How do you grip a surface made largely of helix, where greasy methionines and leucines are interspersed with polar glutamines, serines and threonines? That is the problem posed by this site on FlgD, the basal-body rod modification protein of Enterobacterales. A binder has to cover the nonpolar side chains while leaving the polar groups access to water or a hydrogen-bond partner.

The target sequence: MNISTSTTATGTTGSTTASASGAGSQISDMFLQLLVAQIQNQDPTNPTDGKEYVSQLAQLSQVQSMDSMTSLMTGTSRQVSSLQKQSIGALTGQSVMVQADSLTTDGTTAISGRTTLSHAASQVTLTLTDSSGHAYPVSLGSAAAGDVSFTLDPAAAGLPAGTYSLSVTTDNDQSGLTAELAGTVKSVRFPLSGSDPILNIQGLGDVSYSAITQFSMA

The starting design, a 93-residue minibinder: DSPLDRMMEKSFEAYKEAEAKLLLIYNIAKALQDKKLAANIKKQYGSIARNVKQFYKSLEKMVKTSNASEKAKELLAKIKEVYDAIIAMVKSL

Predicted starting complex, target first:
Amino acid sequence: MNISTSTTATGTTGSTTASASGAGSQISDMFLQLLVAQIQNQDPTNPTDGKEYVSQLAQLSQVQSMDSMTSLMTGTSRQVSSLQKQSIGALTGQSVMVQADSLTTDGTTAISGRTTLSHAASQVTLTLTDSSGHAYPVSLGSAAAGDVSFTLDPAAAGLPAGTYSLSVTTDNDQSGLTAELAGTVKSVRFPLSGSDPILNIQGLGDVSYSAITQFSMA
Amino acid sequence: DSPLDRMMEKSFEAYKEAEAKLLLIYNIAKALQDKKLAANIKKQYGSIARNVKQFYKSLEKMVKTSNASEKAKELLAKIKEVYDAIIAMVKSL
């Protein structure tokens, strides 16, 4: 047990109070009070008094151990969260892939992405739908099961600048198909609520860090 | 449920949460091109691993020196798996 206690007592009064502050000091005071109570009430011929004293000592020791462990656990959790913030903040300016159901294009800049098939398909279609409901289908051709990488060229697809919802369909009835898009992290925000950090991704807006599916090197 | 059982449950959840965050940090550290930032993350990762090890040893001692339930012993084994995964990430970083 890594409970650190500092002893500064100069007398022989039975004080075991260490210089350690906080819960350790309070528990030592309670132990001293219990010890005094046991001495005052002890029947020297009654072994039951000895059993009660040992039981009270064991309970006090267990409380001290659990308190020390709670402090270590809390401190370690804070260290991990602090390092997480530093690490996620370091993503600013880097490219990542995120699960996305929309994209914003300037009409000229190519956008890299990926979808994952459960089964081979003879036709994979990426459909972009604008706010007026106008659909722009983009064929990715046939693909085997697994990852299907694509590059969307808005000029070649005839996409004007704007924001589009994004869906992936196949010629068979595969369900649950989603797209991942590559984007640059512009900023990171850590909500005061303690909710997941929020990444602002160029062209995608605010997403939870849990939407990251790949960390890309620039 | 004993106080030890509740402590073991809380500890298991803390280890799982720490593992998830440490995996994210590990992946970011491997992807970083800035060597100064990566070295700083690696140093702090080592400090965390030392505390995780100290906490595990304390849990192990408490289970061994108590009249621990089967639930507490099972949770310690689950915590050991997560602990080993965390230490493996530290060694490979």

Every structure here is computed, and each effect on binding comes from a calculation rather than a measurement. The binder meets FlgD with its first two helices and the loop between them. All changes are in the binder, and each mutant is compared with the parent sequence, the best design up to that point.

## Positions 21, 24 and 28

With p.Lys21Tyr, p.Leu24Met and p.Ile28Phe together, predicted affinity falls sharply. In the parent's first helix, Lys21 hydrogen-bonds to target Ser81, while Leu24 and Ile28 cover a patch that includes target Ile88, Tyr209 and Phe215. The new rings may crowd this surface, but the mutant cannot be placed reliably, and no single change can be blamed.

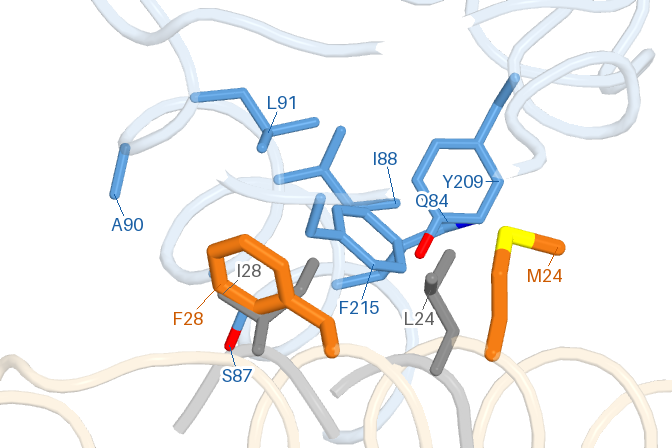
The changes p.Ile28Phe and p.Leu24Met, with old side chains in gray, new ones in orange, and target residues including Ile88, Tyr209 and Phe215 in blue. The close-ups each come from a single predicted structure, whose polar contacts are dashed; the text goes by what most predictions agree on, which may be fewer bonds.

## Asparagine at 45

The second-helix change p.Tyr45Asn is computed to be unfavorable. Binder Tyr45 rests against target Leu83, and a short amide probably covers a leucine less well than a ring does. The mutant's own contacts are uncertain.

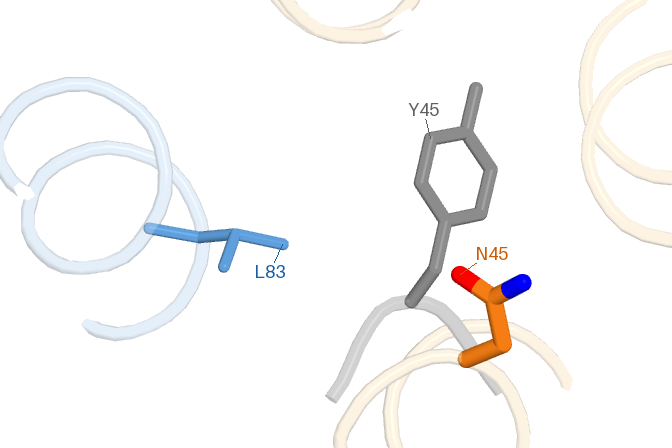
The change p.Tyr45Asn beside target Leu83, with the mutant overlaid on the parent's pose.

## Aspartate at 55

The modelled interface deteriorates badly with p.Phe55Asp. On the second helix, binder Phe55 lies among target Met69, Leu72 and Met73. Trading that ring for a charge plausibly costs nonpolar packing in this parent, though no dependable bound structure emerges to confirm it.

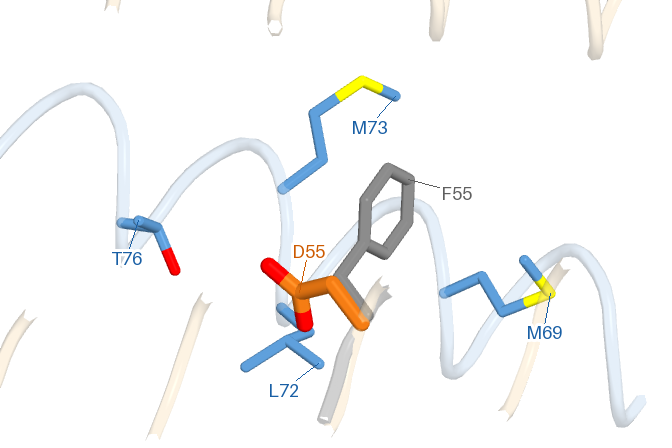
The change p.Phe55Asp near target Met69, Leu72, Met73 and Thr76, with the mutant overlaid on the parent's pose.

## Alanine at 51

Predicted affinity falls with p.Asn51Ala. From the second helix, binder Asn51 touches target Leu72 and Thr76 and hydrogen-bonds to Gln79. Alanine keeps only the Thr76 contact, so the missing polar group and shorter reach are likely costs.

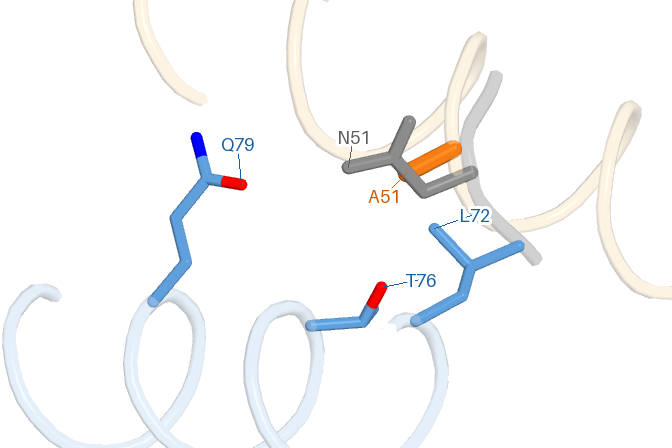
The change p.Asn51Ala with target Leu72, Thr76 and Gln79.

## Valine at 7

Early in the first helix, p.Met7Val is computed to be unfavorable. Binder Met7 reaches target Met69, whereas valine makes no lasting contact. Valine also branches close to the backbone, which suits helices poorly and may contribute.

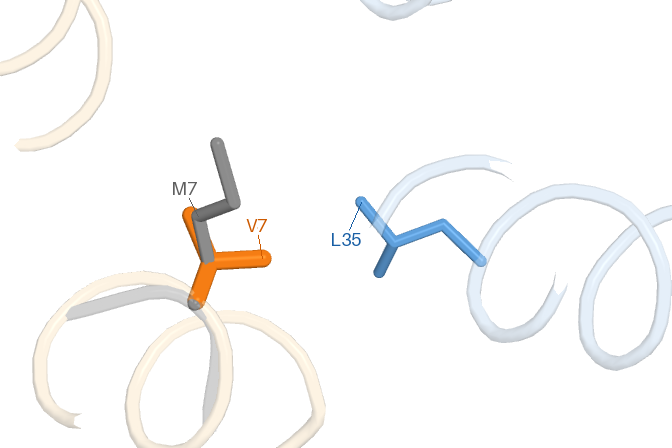
The change p.Met7Val with target Leu35, with the parent binder overlaid on the new pose.

## Positions 15, 33 and 55

Combine p.Tyr15Phe, p.Gln33Lys and p.Phe55Asp, and the modelled interface improves. In the first helix, binder Phe15 meets target Met73, where tyrosine had no stable partner. In the loop, binder Gln33 only grazed the target's C-terminus, but Lys33 lies against target Gln94 and hydrogen-bonds to it through the binder backbone. Binder Asp55 stays beside target Met69 and Met73 and hydrogen-bonds to Thr76. Meanwhile, binder Ala14 leaves target Met73, and positions 51, 54 and 55 leave target Leu72.

Aspartate alone was strongly disfavored, so context matters. Phe15 may supply packing that Phe55 gave up, but its effect cannot be separated from that of Lys33. All three changes enter the parent sequence.

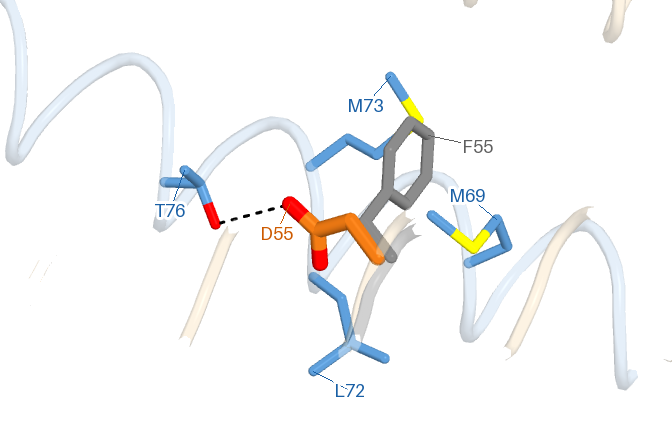
The change p.Phe55Asp among target Met69, Leu72, Met73 and Thr76.

## Positions 24 and 41

The pair p.Leu24Tyr and p.Ile41Trp makes predicted affinity fall steeply. Binder Leu24 fits against target Gln84, Ile88, Tyr209 and Phe215, and second-helix Ile41 against target Leu83 and Ser87. Either larger ring could be hard to accommodate, but the mutant's placement is too uncertain to tell.

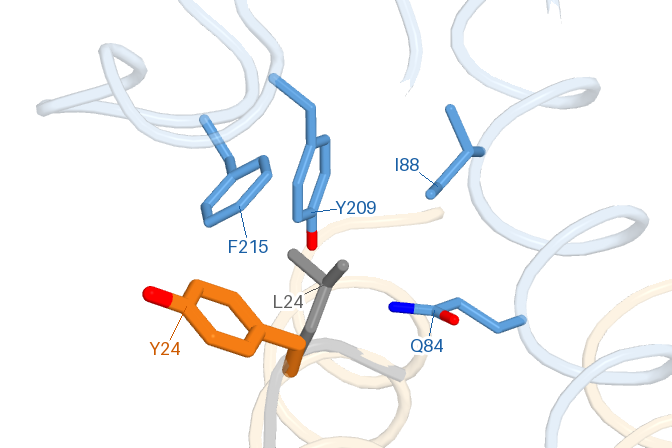
The change p.Leu24Tyr with target Gln84, Ile88, Tyr209 and Phe215.

## Phenylalanine at 32

In the loop, p.Leu32Phe is computed to be strongly unfavorable. Leucine touches target Ala90, and phenylalanine extends to Leu91 and Gln94 as well. Despite further gains elsewhere, the backbone hydrogen bonds from binder Ala31 and Lys33 to target Gln94 disappear, and binder Leu24 leaves target Gln84. The extra bulk seems to come at the expense of the loop's seating.

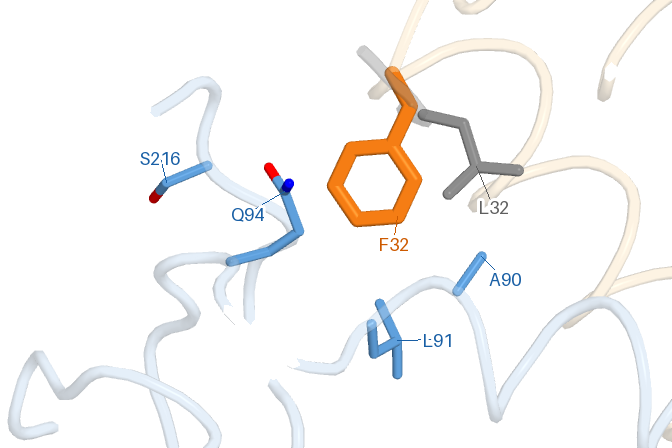
The change p.Leu32Phe with target Ala90, Leu91, Gln94 and Ser216.

## Positions 18, 24 and 28

For the mutant carrying p.Ala18Val, p.Leu24Val and p.Ile28Ser, the modelled interface deteriorates markedly. Binder Ala18 only brushes target Val80, but Leu24 and Ile28 share the patch around target Ile88 and Phe215. Shrinking both may leave it poorly covered, although the new contacts cannot be assigned.

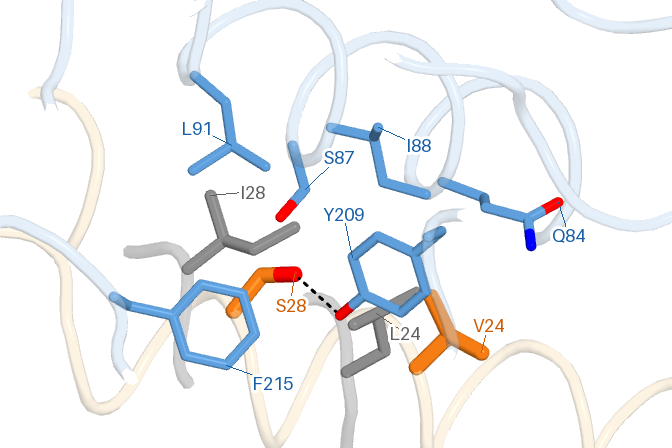
The changes p.Leu24Val and p.Ile28Ser near target Ile88, Leu91, Tyr209 and Phe215.

## Positions 44 and 59

Predicted affinity falls a long way with p.Gln44Phe and p.Leu59Val, both in the second helix. Binder Gln44 leans on target Leu83 and hydrogen-bonds to Gln86, while binder Leu59 meets target Met69. Phenylalanine cannot make that bond and valine has less reach. Without a trustworthy model of the complex, either remains a possible cause.

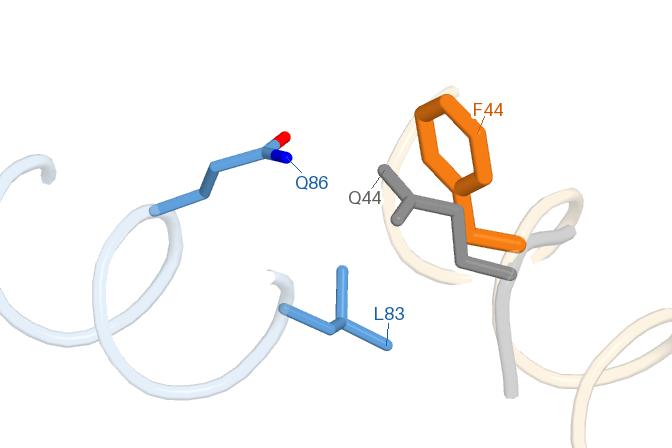
The change p.Gln44Phe with target Leu83 and Gln86.

## Arginine at 32

With p.Leu32Arg, the modelled interface deteriorates severely. Arginine hydrogen-bonds to the backbone of target Ala90 and touches Gln94, and binder Asn40 gains a bond to target Gln86. However, binder Ile41 leaves target Leu83, and the loop's backbone bonds to target Gln94 vanish, just as with phenylalanine. The shared loss suggests that oversized side chains here displace the loop.

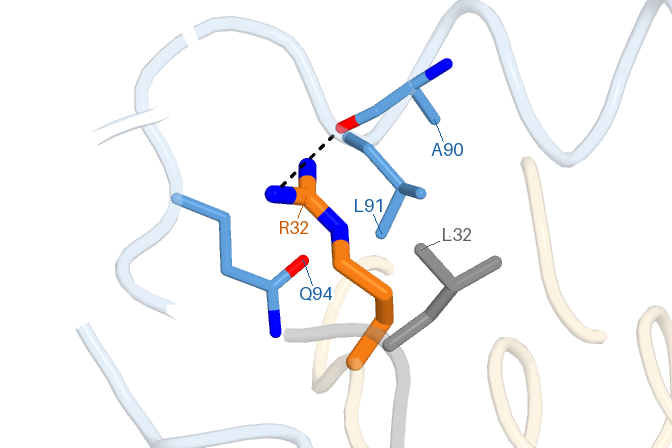
The change p.Leu32Arg with target Ala90, Leu91 and Gln94.

## Positions 21, 25 and 55

Together, p.Lys21Glu, p.Ile25Thr and p.Asp55Trp are computed to be highly unfavorable. Binder Glu21 keeps lysine's contacts, Thr25 loses target Gln84, and Trp55 lies on target Leu72, Met73 and Thr76 without aspartate's hydrogen bond. The binder shifts, separating its Phe15, Leu24 and Ala31 from target Met73, Phe215 and Gln94, respectively. That widespread disturbance may explain the result, whichever change triggers it.

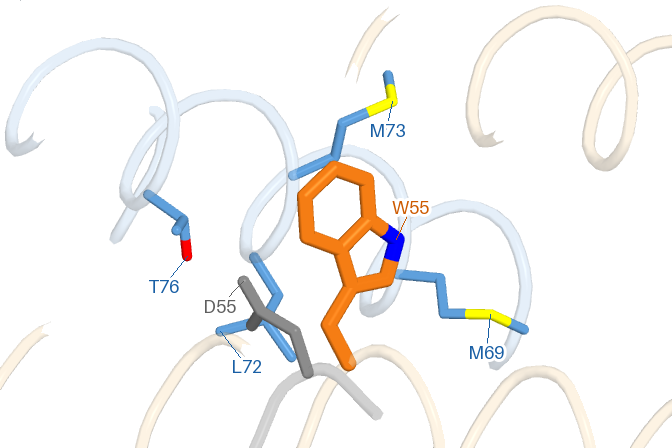
The change p.Asp55Trp with target Met69, Leu72, Met73 and Thr76.

## Positions 15, 27 and 41

The combination of p.Phe15Ile, p.Asn27Lys and p.Ile41Gln brings a large fall in predicted affinity. In the parent sequence, Phe15 contacts target Met73, Asn27 meets target Phe215, and Ile41 covers target Leu83 and Ser87. Packing may suffer at any of these sites, but the mutant has no convincing bound arrangement to inspect.

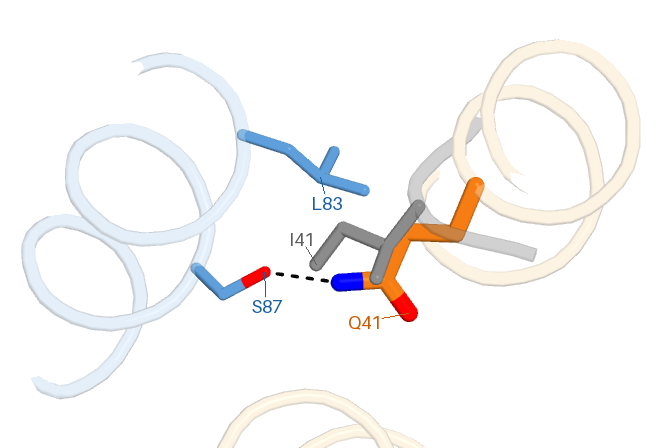
The change p.Ile41Gln with target Leu83 and Ser87.

## Lysine at 37

Predicted affinity rises with p.Leu37Lys. Near the start of the second helix, leucine hardly reaches target Ala90. Lysine rests against it and hydrogen-bonds to the backbone of target Ala90 and Thr92. A target helix ends here, and the free carbonyls typical of such ends probably suit a positive amino group. Binder Leu32 also gains contact with target Leu91, and binder Lys33 bonds to the backbone of target Met217. This mutant becomes the parent sequence.

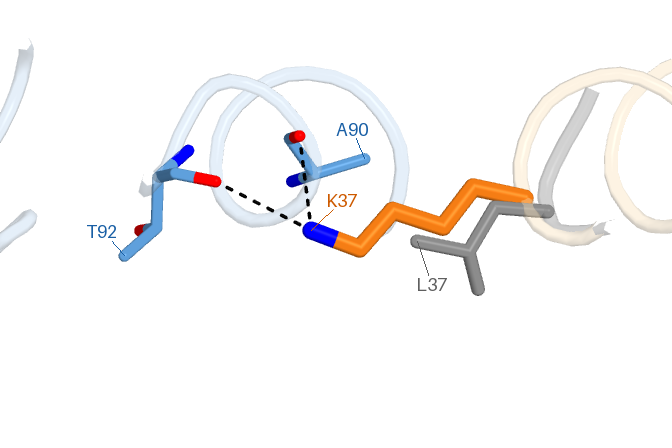
The change p.Leu37Lys with target Ala90 and Thr92.

## Positions 24 and 47

The changes p.Leu24Asn and p.Ser47Tyr are jointly computed to be favorable. Binder position 24 exchanges packing against target Gln84, Tyr209 and Phe215 for a hydrogen bond to Tyr209. Position 47, in the second helix, has no persistent target contact before or after. The new bond is a plausible explanation, but neither change is tested alone. Both are carried forward.

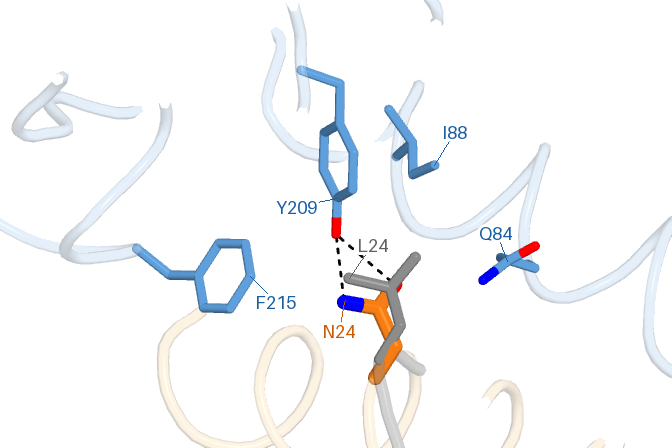
The change p.Leu24Asn with target Gln84, Ile88, Tyr209 and Phe215.

## Serine at 7

Predicted affinity is essentially unchanged by p.Met7Ser. Binder Met7 now touches target Met66 and Met69. Serine keeps only Met66, while binder Asp55 picks up target Leu72. Valine's earlier penalty may therefore reflect its shape or its different parent more than lost length. The parent sequence keeps methionine.

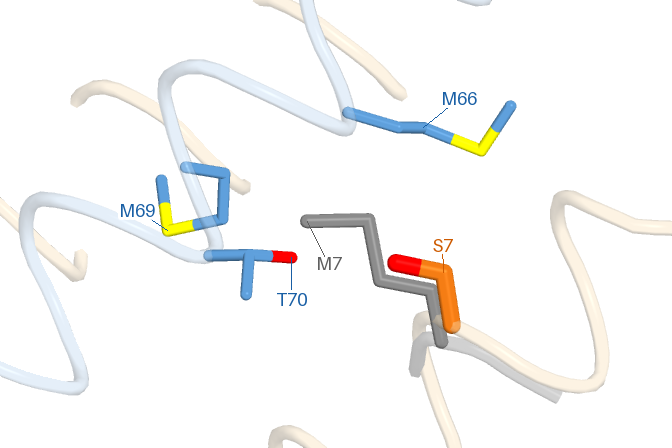
The change p.Met7Ser with target Met66, Met69 and Thr70.

## Positions 21, 37 and 62

With p.Lys21Asn, p.Lys37Val and p.Met62Leu, the modelled interface deteriorates greatly. Binder Asn21 lacks the hydrogen bond to target Ser81, and Val37 lacks those to the backbone of target Ala90 and Thr92. Binder Leu62, in the second helix, keeps target Met66 but loses Ser65 and Met69. Binder Leu32 also leaves target Leu91, and Gln44 loses its bond to target Gln86. Reduced reach is a likely theme, though each change's share is unknown.

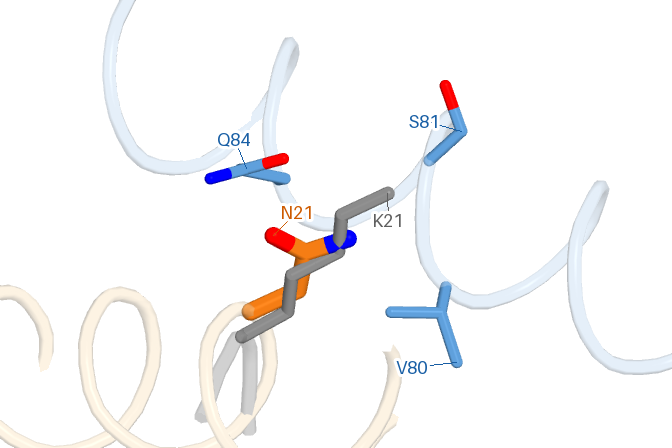
The change p.Lys21Asn with target Val80, Ser81 and Gln84.

## Histidine at 51

The change p.Asn51His is computed to be roughly neutral, and the parent sequence stands. Histidine preserves the hydrogen bond to target Gln79. Set beside the alanine mutant, this suggests that the bond matters more than which side chain provides it.

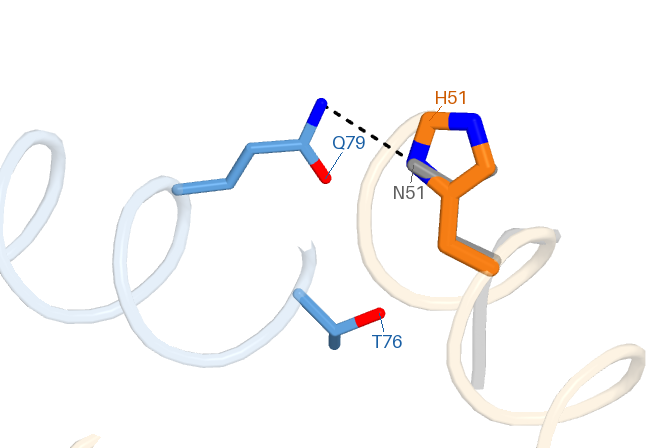
The change p.Asn51His with target Thr76 and Gln79.

## What FlgD asks of a binder

The best design overall: DSPLDRMMEKSFEAFKEAEAKLLNIYNIAKALKDKKKAANIKKQYGYIARNVKQDYKSLEKMVKTSNASEKAKELLAKIKEVYDAIIAMVKSL

It carries p.Tyr15Phe, p.Leu24Asn, p.Gln33Lys, p.Leu37Lys, p.Ser47Tyr and p.Phe55Asp. Its interface is confidently modelled, and its predicted affinity is far above that of the starting design.

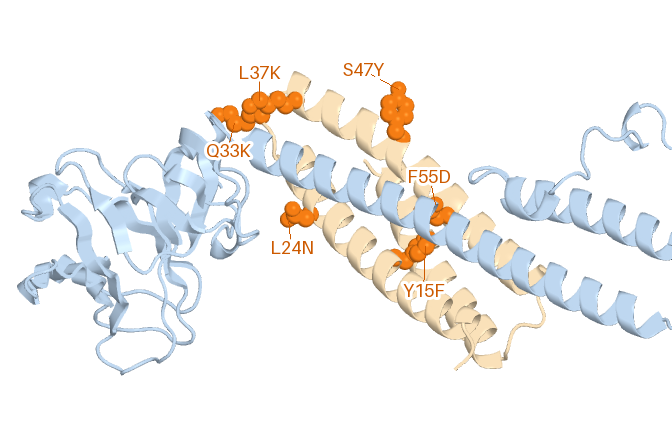
The whole final complex, with the target pale blue, the binder pale orange, and side chains that differ from the start as orange spheres.

The predictions favor a long, mostly nonpolar stripe across two binder helices. Binder Phe15, Leu59 and Met62 cover the target's methionines. Binder Leu22, Ile25, Ile41, Tyr45 and Ile48 surround target Val80 and Leu83, and binder Ile28 fits against target Ile88, Leu91 and Phe215. Of these, only Tyr45 is tested alone, so the case for the others rests on contacts or combined changes.

Around that stripe, the models favor polar side chains that reach a partner: lysine at 37 for the backbone of target Ala90 and Thr92, and asparagine or histidine at 51 for target Gln79. Binder Lys21, Asn24 and Gln44 follow the same pattern with target Ser81, Tyr209 and Gln86. Aspartate at 55 is favored only in the company of Phe15 and Lys33, while position 7 accepts methionine or serine.

The predictions argue against shortening Tyr45 to asparagine, removing the polar group at 51, or shrinking positions 24 and 28 together. They also disfavor phenylalanine or arginine at 32, where leucine appears to let the binder's loop keep its backbone hydrogen bonds to target Gln94.